Designing a minibinder against copper resistance protein K

An exposed β-strand poses a double chemical problem: a binder must satisfy its backbone hydrogen bonds while accommodating the hydrophobic and charged side chains around it. Here the strand belongs to copper resistance protein K from Cupriavidus metallidurans, and the binder has 92 residues. All structures and outcomes below are computed rather than measured, so real binding may differ.

Target sequence: VDMSNVVKTYDLQDGSKVHVFKDGKMGMENKFGKSMNMPEGKVMETRDGTKIIMKGNEIFRLDEALRKGHSEGG

Starting binder sequence: SPPPSIIIMTGRELRAVLRRLYRRSGEVRRRYGRFVDEVLANPGAPLSDEQIALIITIVTDYMSPRQILRDTEAERRRERREERRKKKKGKN

Modelled complex:
């Protein structure tokens, strides 16, 4: 994966990763760095406890606003 | 900067987007009314993964990403106004 074109990476609970690239495309890899199929319509949980779901060409990220102890760094 | 492909929402904001769609769309009321009623009746309850997936399916079927983001930002502004009102009232 060419990390110079990645604008955001989500580390998932199972050790896999989802990368968002500058052109808006997305890629997924397992914990060993191998490409994976991108599940559409399935909720995935990040290691920091948020939830993401891919639908169409968008990622929806659900943050818990009522837990105001966490700031997003980027 | 490039347009984001990520839409960030809280559970409250997701419910608000769904509520607005439900109020505007007779088809959503007919097809999903019992589900929407259940979700909106329990605003403090965590959404299950199945509920999240279905809500996202519904809103993306009836709204563009731009419309979803616009409604999310509108609810975010409402939340900020409510918090300012509470702070002005203080604890008294």
């Amino acid at each position: 994966v060419d990390m110079s074109n990645v604008v955001k990476t989500y580390d998932l609970q199972d050790g896999s990763k989802v990368h968002v690239f500058k052109d808006g495309k997305m890629g997924m890899e397992n914990k060993f760095g191998k490409s994976m199929n991108m599940p559409e319509g399935k909720v995935m949980e990040t290691r920091d406890g948020t939830k993401i779901i891919m639908k169409g060409n968008e990622i929806f990220r659900l943050d818990e606003a009522l837990r105001k102890g966490h700031s997003e760094g980027g | 900067s490039p347009p984001p492909s990520i839409i960030i929402m809280t559970g409250r904001e997701l419910r608000a987007v769904l509520r607005r769609l439900y109020r505007r769309s007779g088809e959503v009321r007919r097809r999903y009314g019992r589900f929407v009623d259940e979700v909106l009746a329990n605003p403090g309850a965590p959404l299950s993964d199945e509920q999240i997936a279905l809500i996202i399916t519904i809103v993306t079927d009836y709204m563009s990403p731009r419309q979803i983001l616009r409604d999310t930002e509108a609810e975010r502004r409402r939340e900020r106004r409510e918090e300012r009102r509470k702070k002005k009232k203080g604890k008294n």

Each step mutates the working design, meaning the best binder so far, and is compared with it.

1. Will the target be bound less tightly after p.Ser5Gly? No, the prediction is tighter binding. This binder loop position, just before the strand, makes a backbone hydrogen bond with target Ile59 as either serine or glycine. The contacts do not explain the gain, though glycine's flexibility may ease entry into the strand. The mutation is kept.

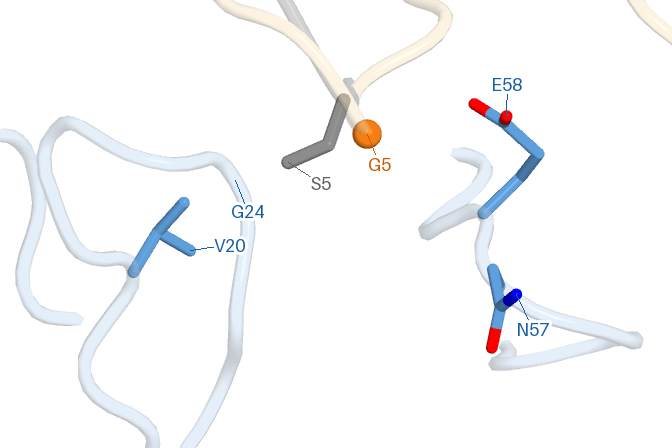
The p.Ser5Gly site, with the old residue in gray, the new in orange, and target Val20, Gly24, Asn57 and Glu58 in blue. Each close-up shows one of several predicted models, with close polar atoms joined by dashes; a bond that most other predictions lack is treated as absent in the text.

2. True or false: the variant with p.Ile6Val and p.Ile8Glu binds less tightly than the working design. False; it is predicted to bind more tightly. In the binder's strand, Val6 touches target Val20 and Ile59, while Glu8 keeps isoleucine's contact with target Arg61 and adds a salt bridge. Charge pairing plausibly helps, but neither mutation is tested alone. Both are carried forward.

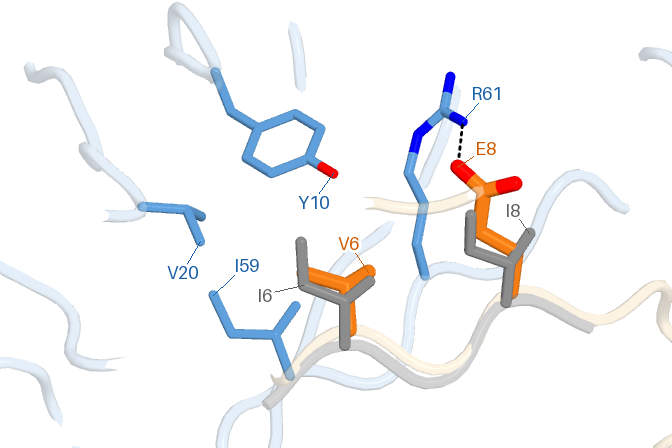
The p.Ile6Val and p.Ile8Glu sites with target Tyr10, Val20, Ile59 and Arg61.

3. Is the variant with p.Gly11Ser and p.Arg78Glu worth synthesizing for tighter binding? Likely yes, as predicted binding improves. In the binder's first helix, Ser11 retains the backbone hydrogen bond to target Glu64 and adds one through its hydroxyl. Position 78, in the fourth helix, has no lasting target contact either way. Serine seems the likelier contributor, though it is not isolated, and both mutations join the working design.

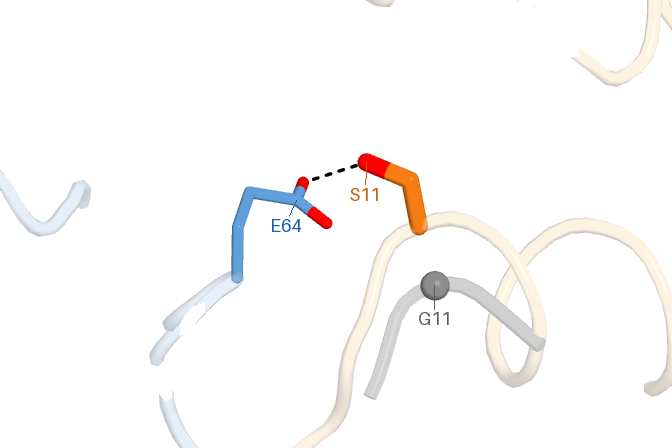
The p.Gly11Ser site with target Glu64.

4. After p.Asp37Arg and p.Gly90Lys, does the binder hold the target more or less avidly? Apparently neither; modelled binding looks unchanged. These positions, in the second helix and the terminal loop, form no persistent target contact before or after, which probably explains the indifference. Neither mutation is kept.

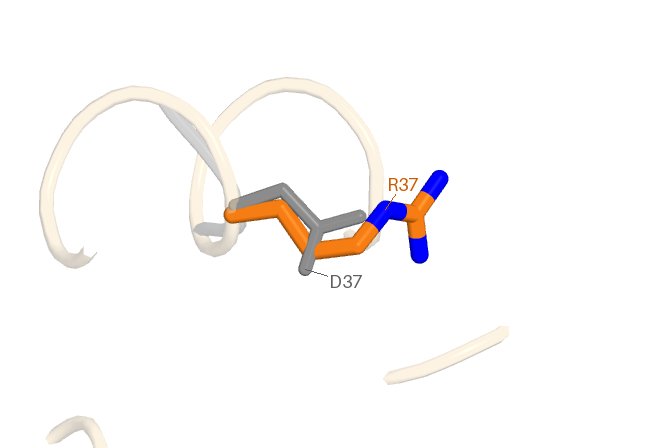
The p.Asp37Arg site, with no target residue near enough to draw.

5. Would p.Glu8Thr with p.Glu79Arg strengthen the binder's grip? No, the predicted grip weakens. Binder Thr8 still lies against target Arg61 and Leu66, but a hydrogen bond replaces the salt bridge to Arg61. In the fourth helix, position 79 loses a glancing contact with target Arg67. Removing negative charge near either arginine could be costly, and the pair is dropped.

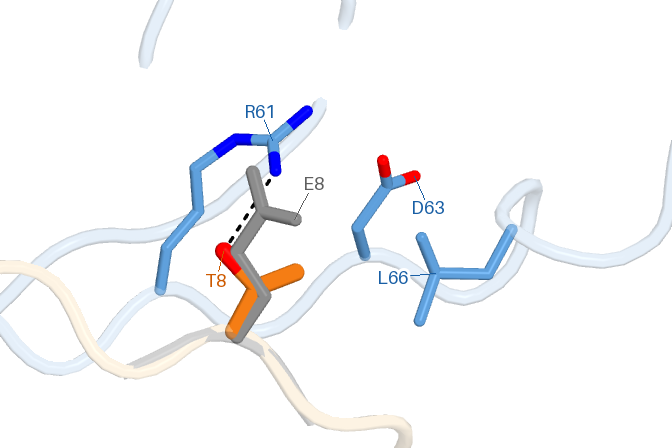
The p.Glu8Thr site with target Arg61, Asp63 and Leu66.

6. Is p.Glu8Thr with p.Ser11Gly affinity-enhancing, affinity-reducing or affinity-neutral? Strongly affinity-reducing, by prediction. Binder Thr8 again offers target Arg61 a hydrogen bond instead of a salt bridge, and contact with target Leu66 lapses. Binder Gly11 holds target Glu64 through the backbone only. The steeper fall than in step 5 suggests that the serine hydroxyl matters, although the variants also differ at position 79. Both mutations are discarded.

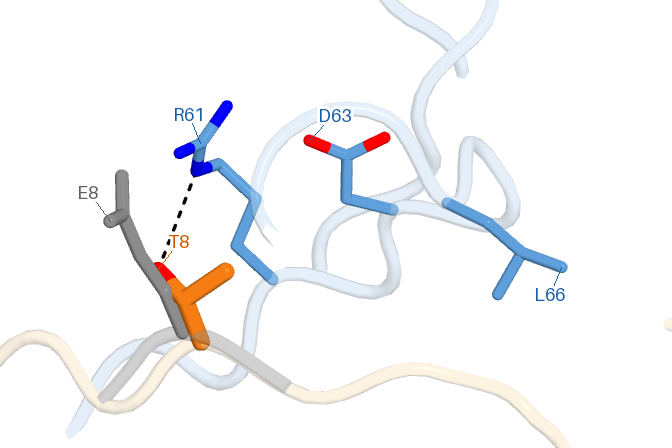
Target Arg61, Asp63 and Leu66 around p.Glu8Thr.

7. Will the target be bound less tightly after p.Glu8Lys and p.Leu47Glu? Yes, far less tightly in the prediction. Binder Lys8 forms a salt bridge with target Asp63 but brings positive charge beside target Arg61. Binder loop position 47 loses its faint contact with target Lys51, and the binder shifts on the target. Repulsion is a plausible cause, though the two mutations cannot be separated. The working design stands.

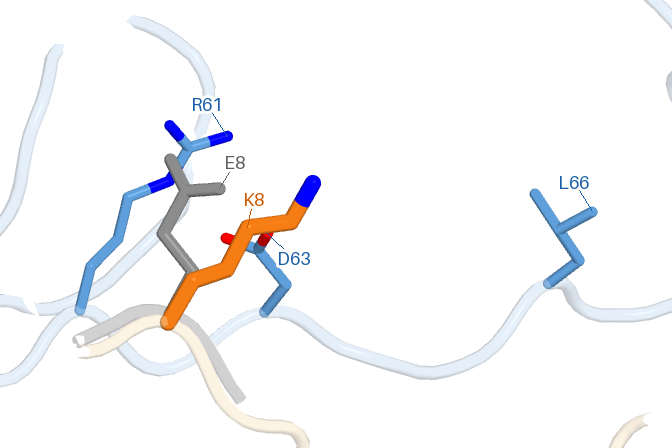
The p.Glu8Lys site with target Arg61, Asp63 and Leu66.

8. True or false: the p.Gly5Arg variant binds less tightly than the working design. True, its computed binding is far weaker. Arginine preserves the backbone bond with target Ile59 and adds hydrogen bonds to the backbones of target Gly24 and Asn57. However, binder Pro3, Pro4 and Val6 lose contact with target Lys8, Gly24 and Val20, respectively. The long side chain seems to gain its contacts by displacing its neighbours, so glycine stays.

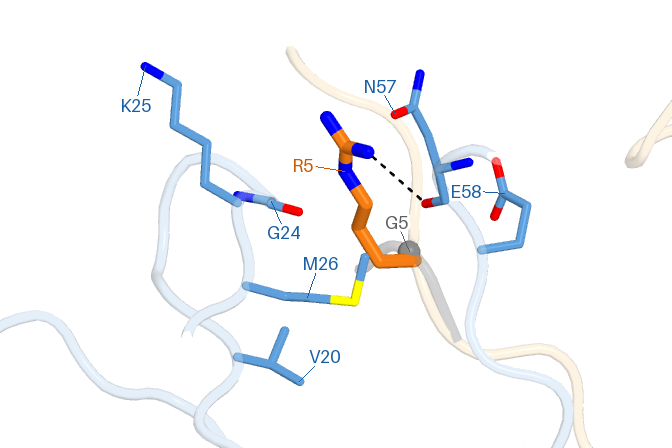
The p.Gly5Arg site with target residues including Val20, Gly24 and Asn57.

9. Is the p.Ile52Val variant worth synthesizing for tighter binding? Probably not; predicted binding is about the same. From the binder's third helix, valine reaches target Val43 and Leu62 just as isoleucine does. This hydrophobic patch apparently tolerates a slightly shorter side chain. The working design retains isoleucine.

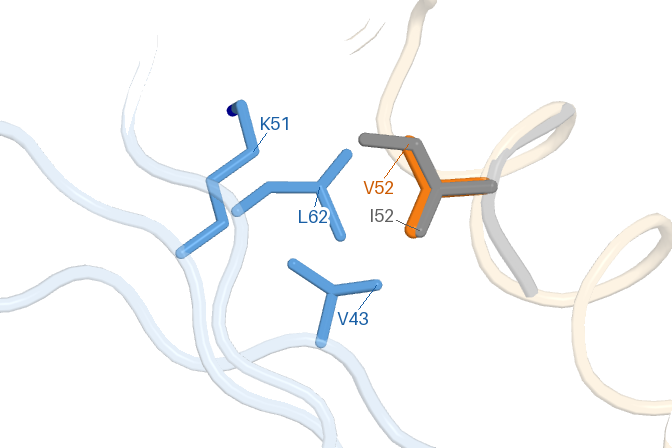
The p.Ile52Val site with target Val43, Lys51 and Leu62.

10. After p.Ile7Tyr, does the binder hold the target more or less avidly? Much less avidly, the prediction suggests. In the binder's strand, Tyr7 keeps the backbone bonds with target Ile59 and Arg61 and rests against target Glu58 as well as Phe60. Further along, binder Met9 leaves target Leu62, and binder Ser11 loses its backbone bond to target Glu64. The ring may be too bulky for the strand to settle, and it is not adopted.

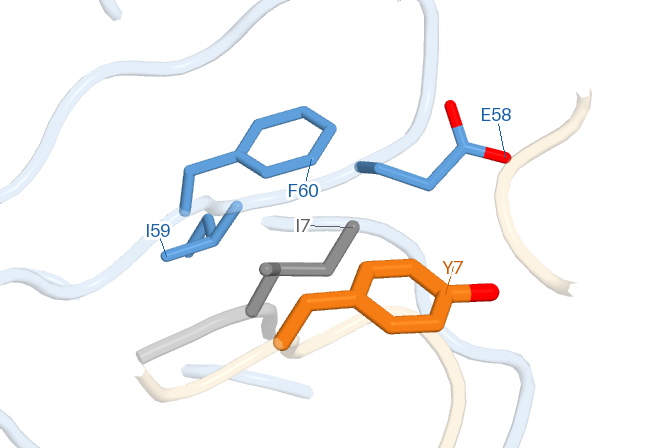
The p.Ile7Tyr site with target Glu58, Ile59 and Phe60.

11. Would p.Glu8Ile strengthen the binder's grip? No, it is expected to weaken it. Isoleucine touches target Leu66 and Glu72 but gives up both packing and the salt bridge with target Arg61. This lone reversal shows that binder Glu8 contributes to predicted binding, probably through charge pairing, which also fits the threonine and lysine variants. Glutamate stays.

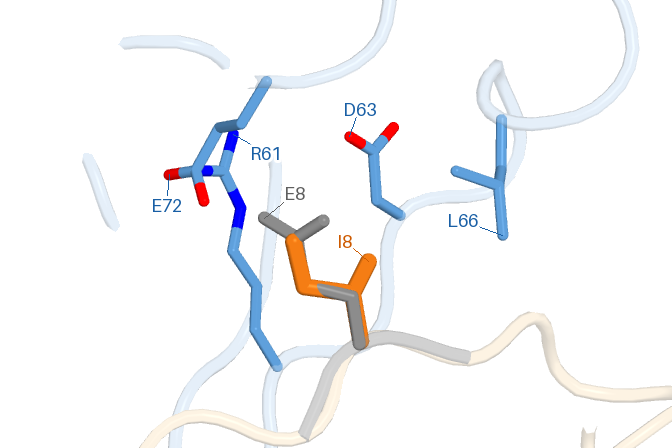
The p.Glu8Ile site with target Arg61, Asp63, Leu66 and Glu72.

12. Is p.Ile52Thr with p.Ala53Phe affinity-enhancing, affinity-reducing or affinity-neutral? It is computed to be sharply affinity-reducing. In the binder's third helix, Thr52 trades target Val43 and Leu62 for target Ile53. Binder Phe53 spreads over target Gly41, Lys42, Val43 and Ile53, a surface that alanine only grazes. A polar group in a hydrophobic patch, crowding by the ring, or both could be responsible. Neither is retained.

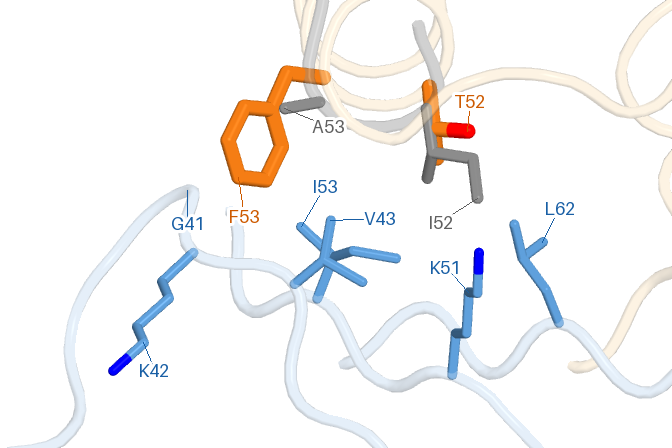
The p.Ile52Thr and p.Ala53Phe sites with target residues including Gly41, Val43, Ile53 and Leu62.

13. Will the target be bound less tightly after p.Ile7Phe and p.Ile68Tyr? Yes, modelled binding is far weaker. Both rings meet target Phe60, as the isoleucines do, and Tyr68 in the binder's fourth helix adds a hydrogen bond to target Glu58. Yet binder Leu14 parts from target Leu62, and binder Pro65 from target Glu58. Together with step 10, this suggests crowding around target Phe60. Both isoleucines remain.

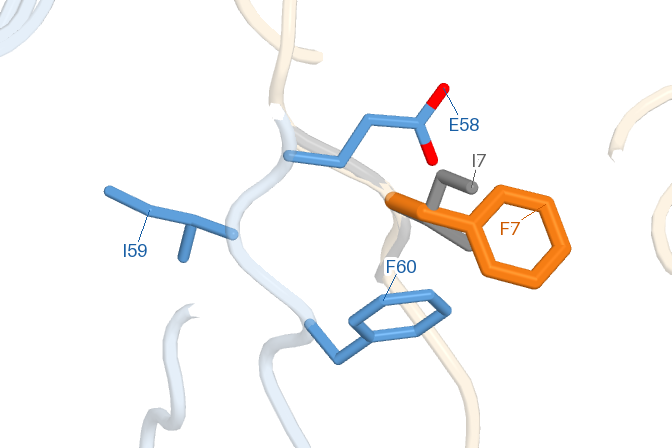
The p.Ile7Phe site with target Glu58, Ile59 and Phe60.

14. True or false: the p.Ser11Arg variant binds less tightly than the working design. True, according to the prediction. Arginine keeps the backbone bond to target Glu64 and replaces serine's side-chain hydrogen bond with a salt bridge, but it also approaches target Lys68. Repulsion there may outweigh the new pairing. Serine is retained.

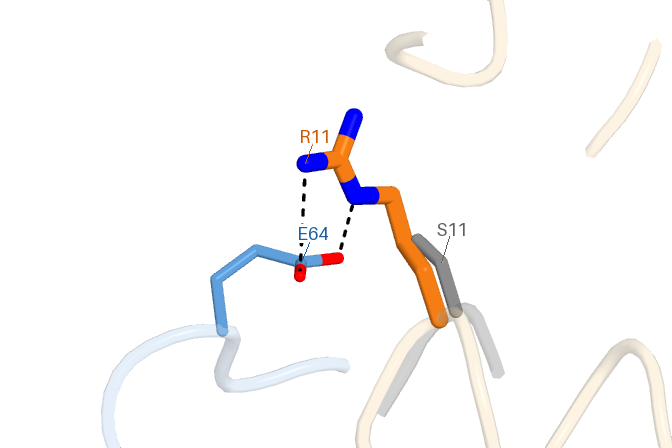
The p.Ser11Arg site with target Glu64.

15. Is the variant with p.Val6Met and p.Thr10Arg worth synthesizing for tighter binding? No, it is expected to bind far worse. Binder Met6 still meets target Ile59 but exchanges target Val20 for Tyr10 and Arg61. In the binder loop after the strand, Arg10 turns threonine's slight contacts with target Glu64 and Leu66 into firmer ones, while nearing positively charged target Arg67. Binder Met9 and Leu14 both lose target Leu62, so bulk, repulsion or both may unsettle the interface. The pair is set aside.

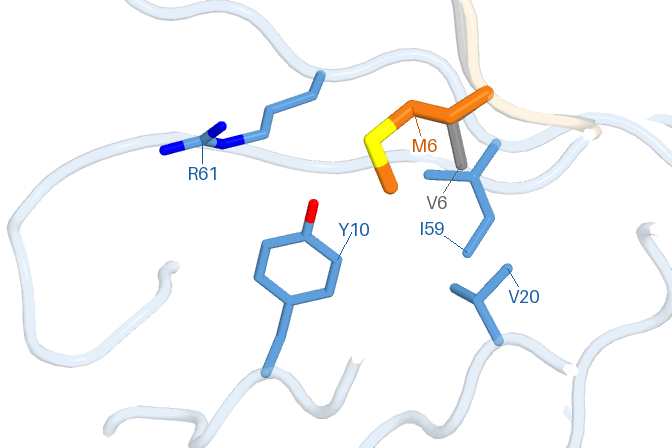
The p.Val6Met site with target Tyr10, Val20, Ile59 and Arg61.

16. After p.Ser11Tyr and p.Glu79Tyr, does the binder hold the target more or less avidly? Apparently neither; computed binding is roughly equal. Binder Tyr11 gives up the hydrogen bonds to target Glu64 but lies along target Leu62, Asp63 and Glu64, bonding backbone to backbone with Asp63. Binder position 79 no longer brushes target Arg67, and binder Ile52 loses target Leu62. Gains and losses may cancel, and the working design is unchanged.

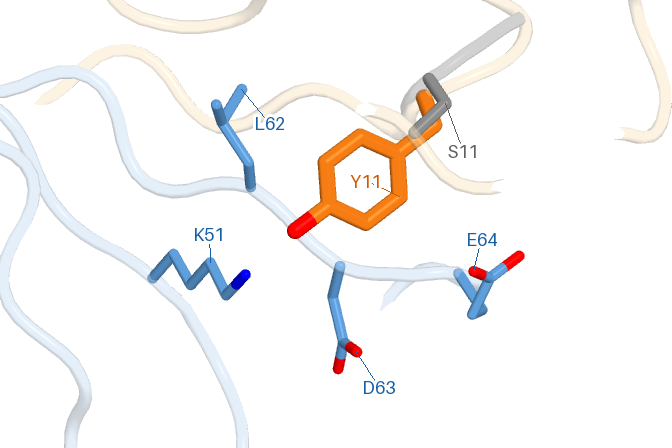
The p.Ser11Tyr site with target Lys51, Leu62, Asp63 and Glu64.

17. Would p.Leu14Ile with p.Thr60Tyr strengthen the binder's grip? No, the modelled grip weakens. In the binder's first helix, Ile14 only skims target Leu62, where leucine sits snugly. In its third helix, Tyr60 keeps contact with target Lys55 and Phe60 and adds Gly56. Binder Met9 also loses target Leu62, so looser packing there may be the cause, arising from either mutation. Neither is kept.

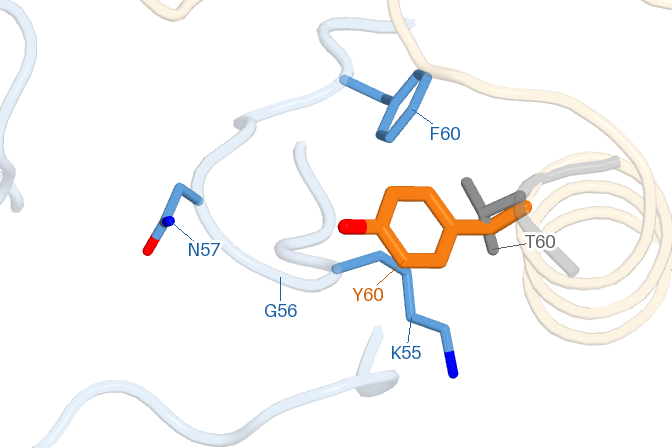
The p.Thr60Tyr site with target Lys55, Gly56, Asn57 and Phe60.

The best design overall comes from step 3 and carries p.Ser5Gly, p.Ile6Val, p.Ile8Glu, p.Gly11Ser and p.Arg78Glu. It is predicted to bind far better than the starting design, with a confidently modelled interface.

Final binder sequence: SPPPGVIEMTSRELRAVLRRLYRRSGEVRRRYGRFVDEVLANPGAPLSDEQIALIITIVTDYMSPRQILRDTEAERREERREERRKKKKGKN

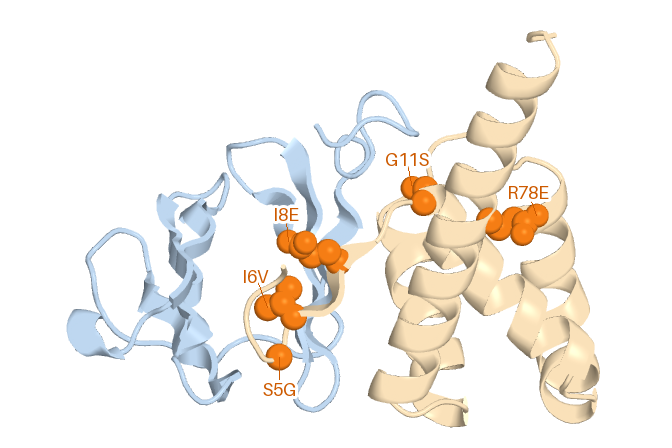
The final complex, with the target in pale blue, the binder in pale orange and side chains that differ from the start as orange spheres.

The predictions favor a binder whose positions 5, 7 and 9 pair with the backbone of target Ile59, Arg61 and Asp63. Along this binder segment they favor glycine at 5, compact hydrophobic side chains at 6 and 7, and glutamate at 8 facing target Arg61. Serine at 11 suits target Glu64, although tyrosine appears tolerated in the pairing tried.

Around the strand, the favored design sets binder Met9, Leu14 and Ile52 against target Leu62, with valine also acceptable at 52. Binder Ile7, Ile56, Thr60 and Ile68 gather around target Phe60, and binder Asp49 pairs with target Lys51.

The predictions disfavor losing the acid at binder position 8, arginine at 5 or 11, and an aromatic ring at 7. Larger side chains at 6, 10, 53, 60 and 68, isoleucine at 14 and threonine at 52 are also suspect, though each is tested only in a pair. Overall, they favor preserving the strand's fit and the neighbouring hydrophobic packing over adding contacts with bulkier side chains.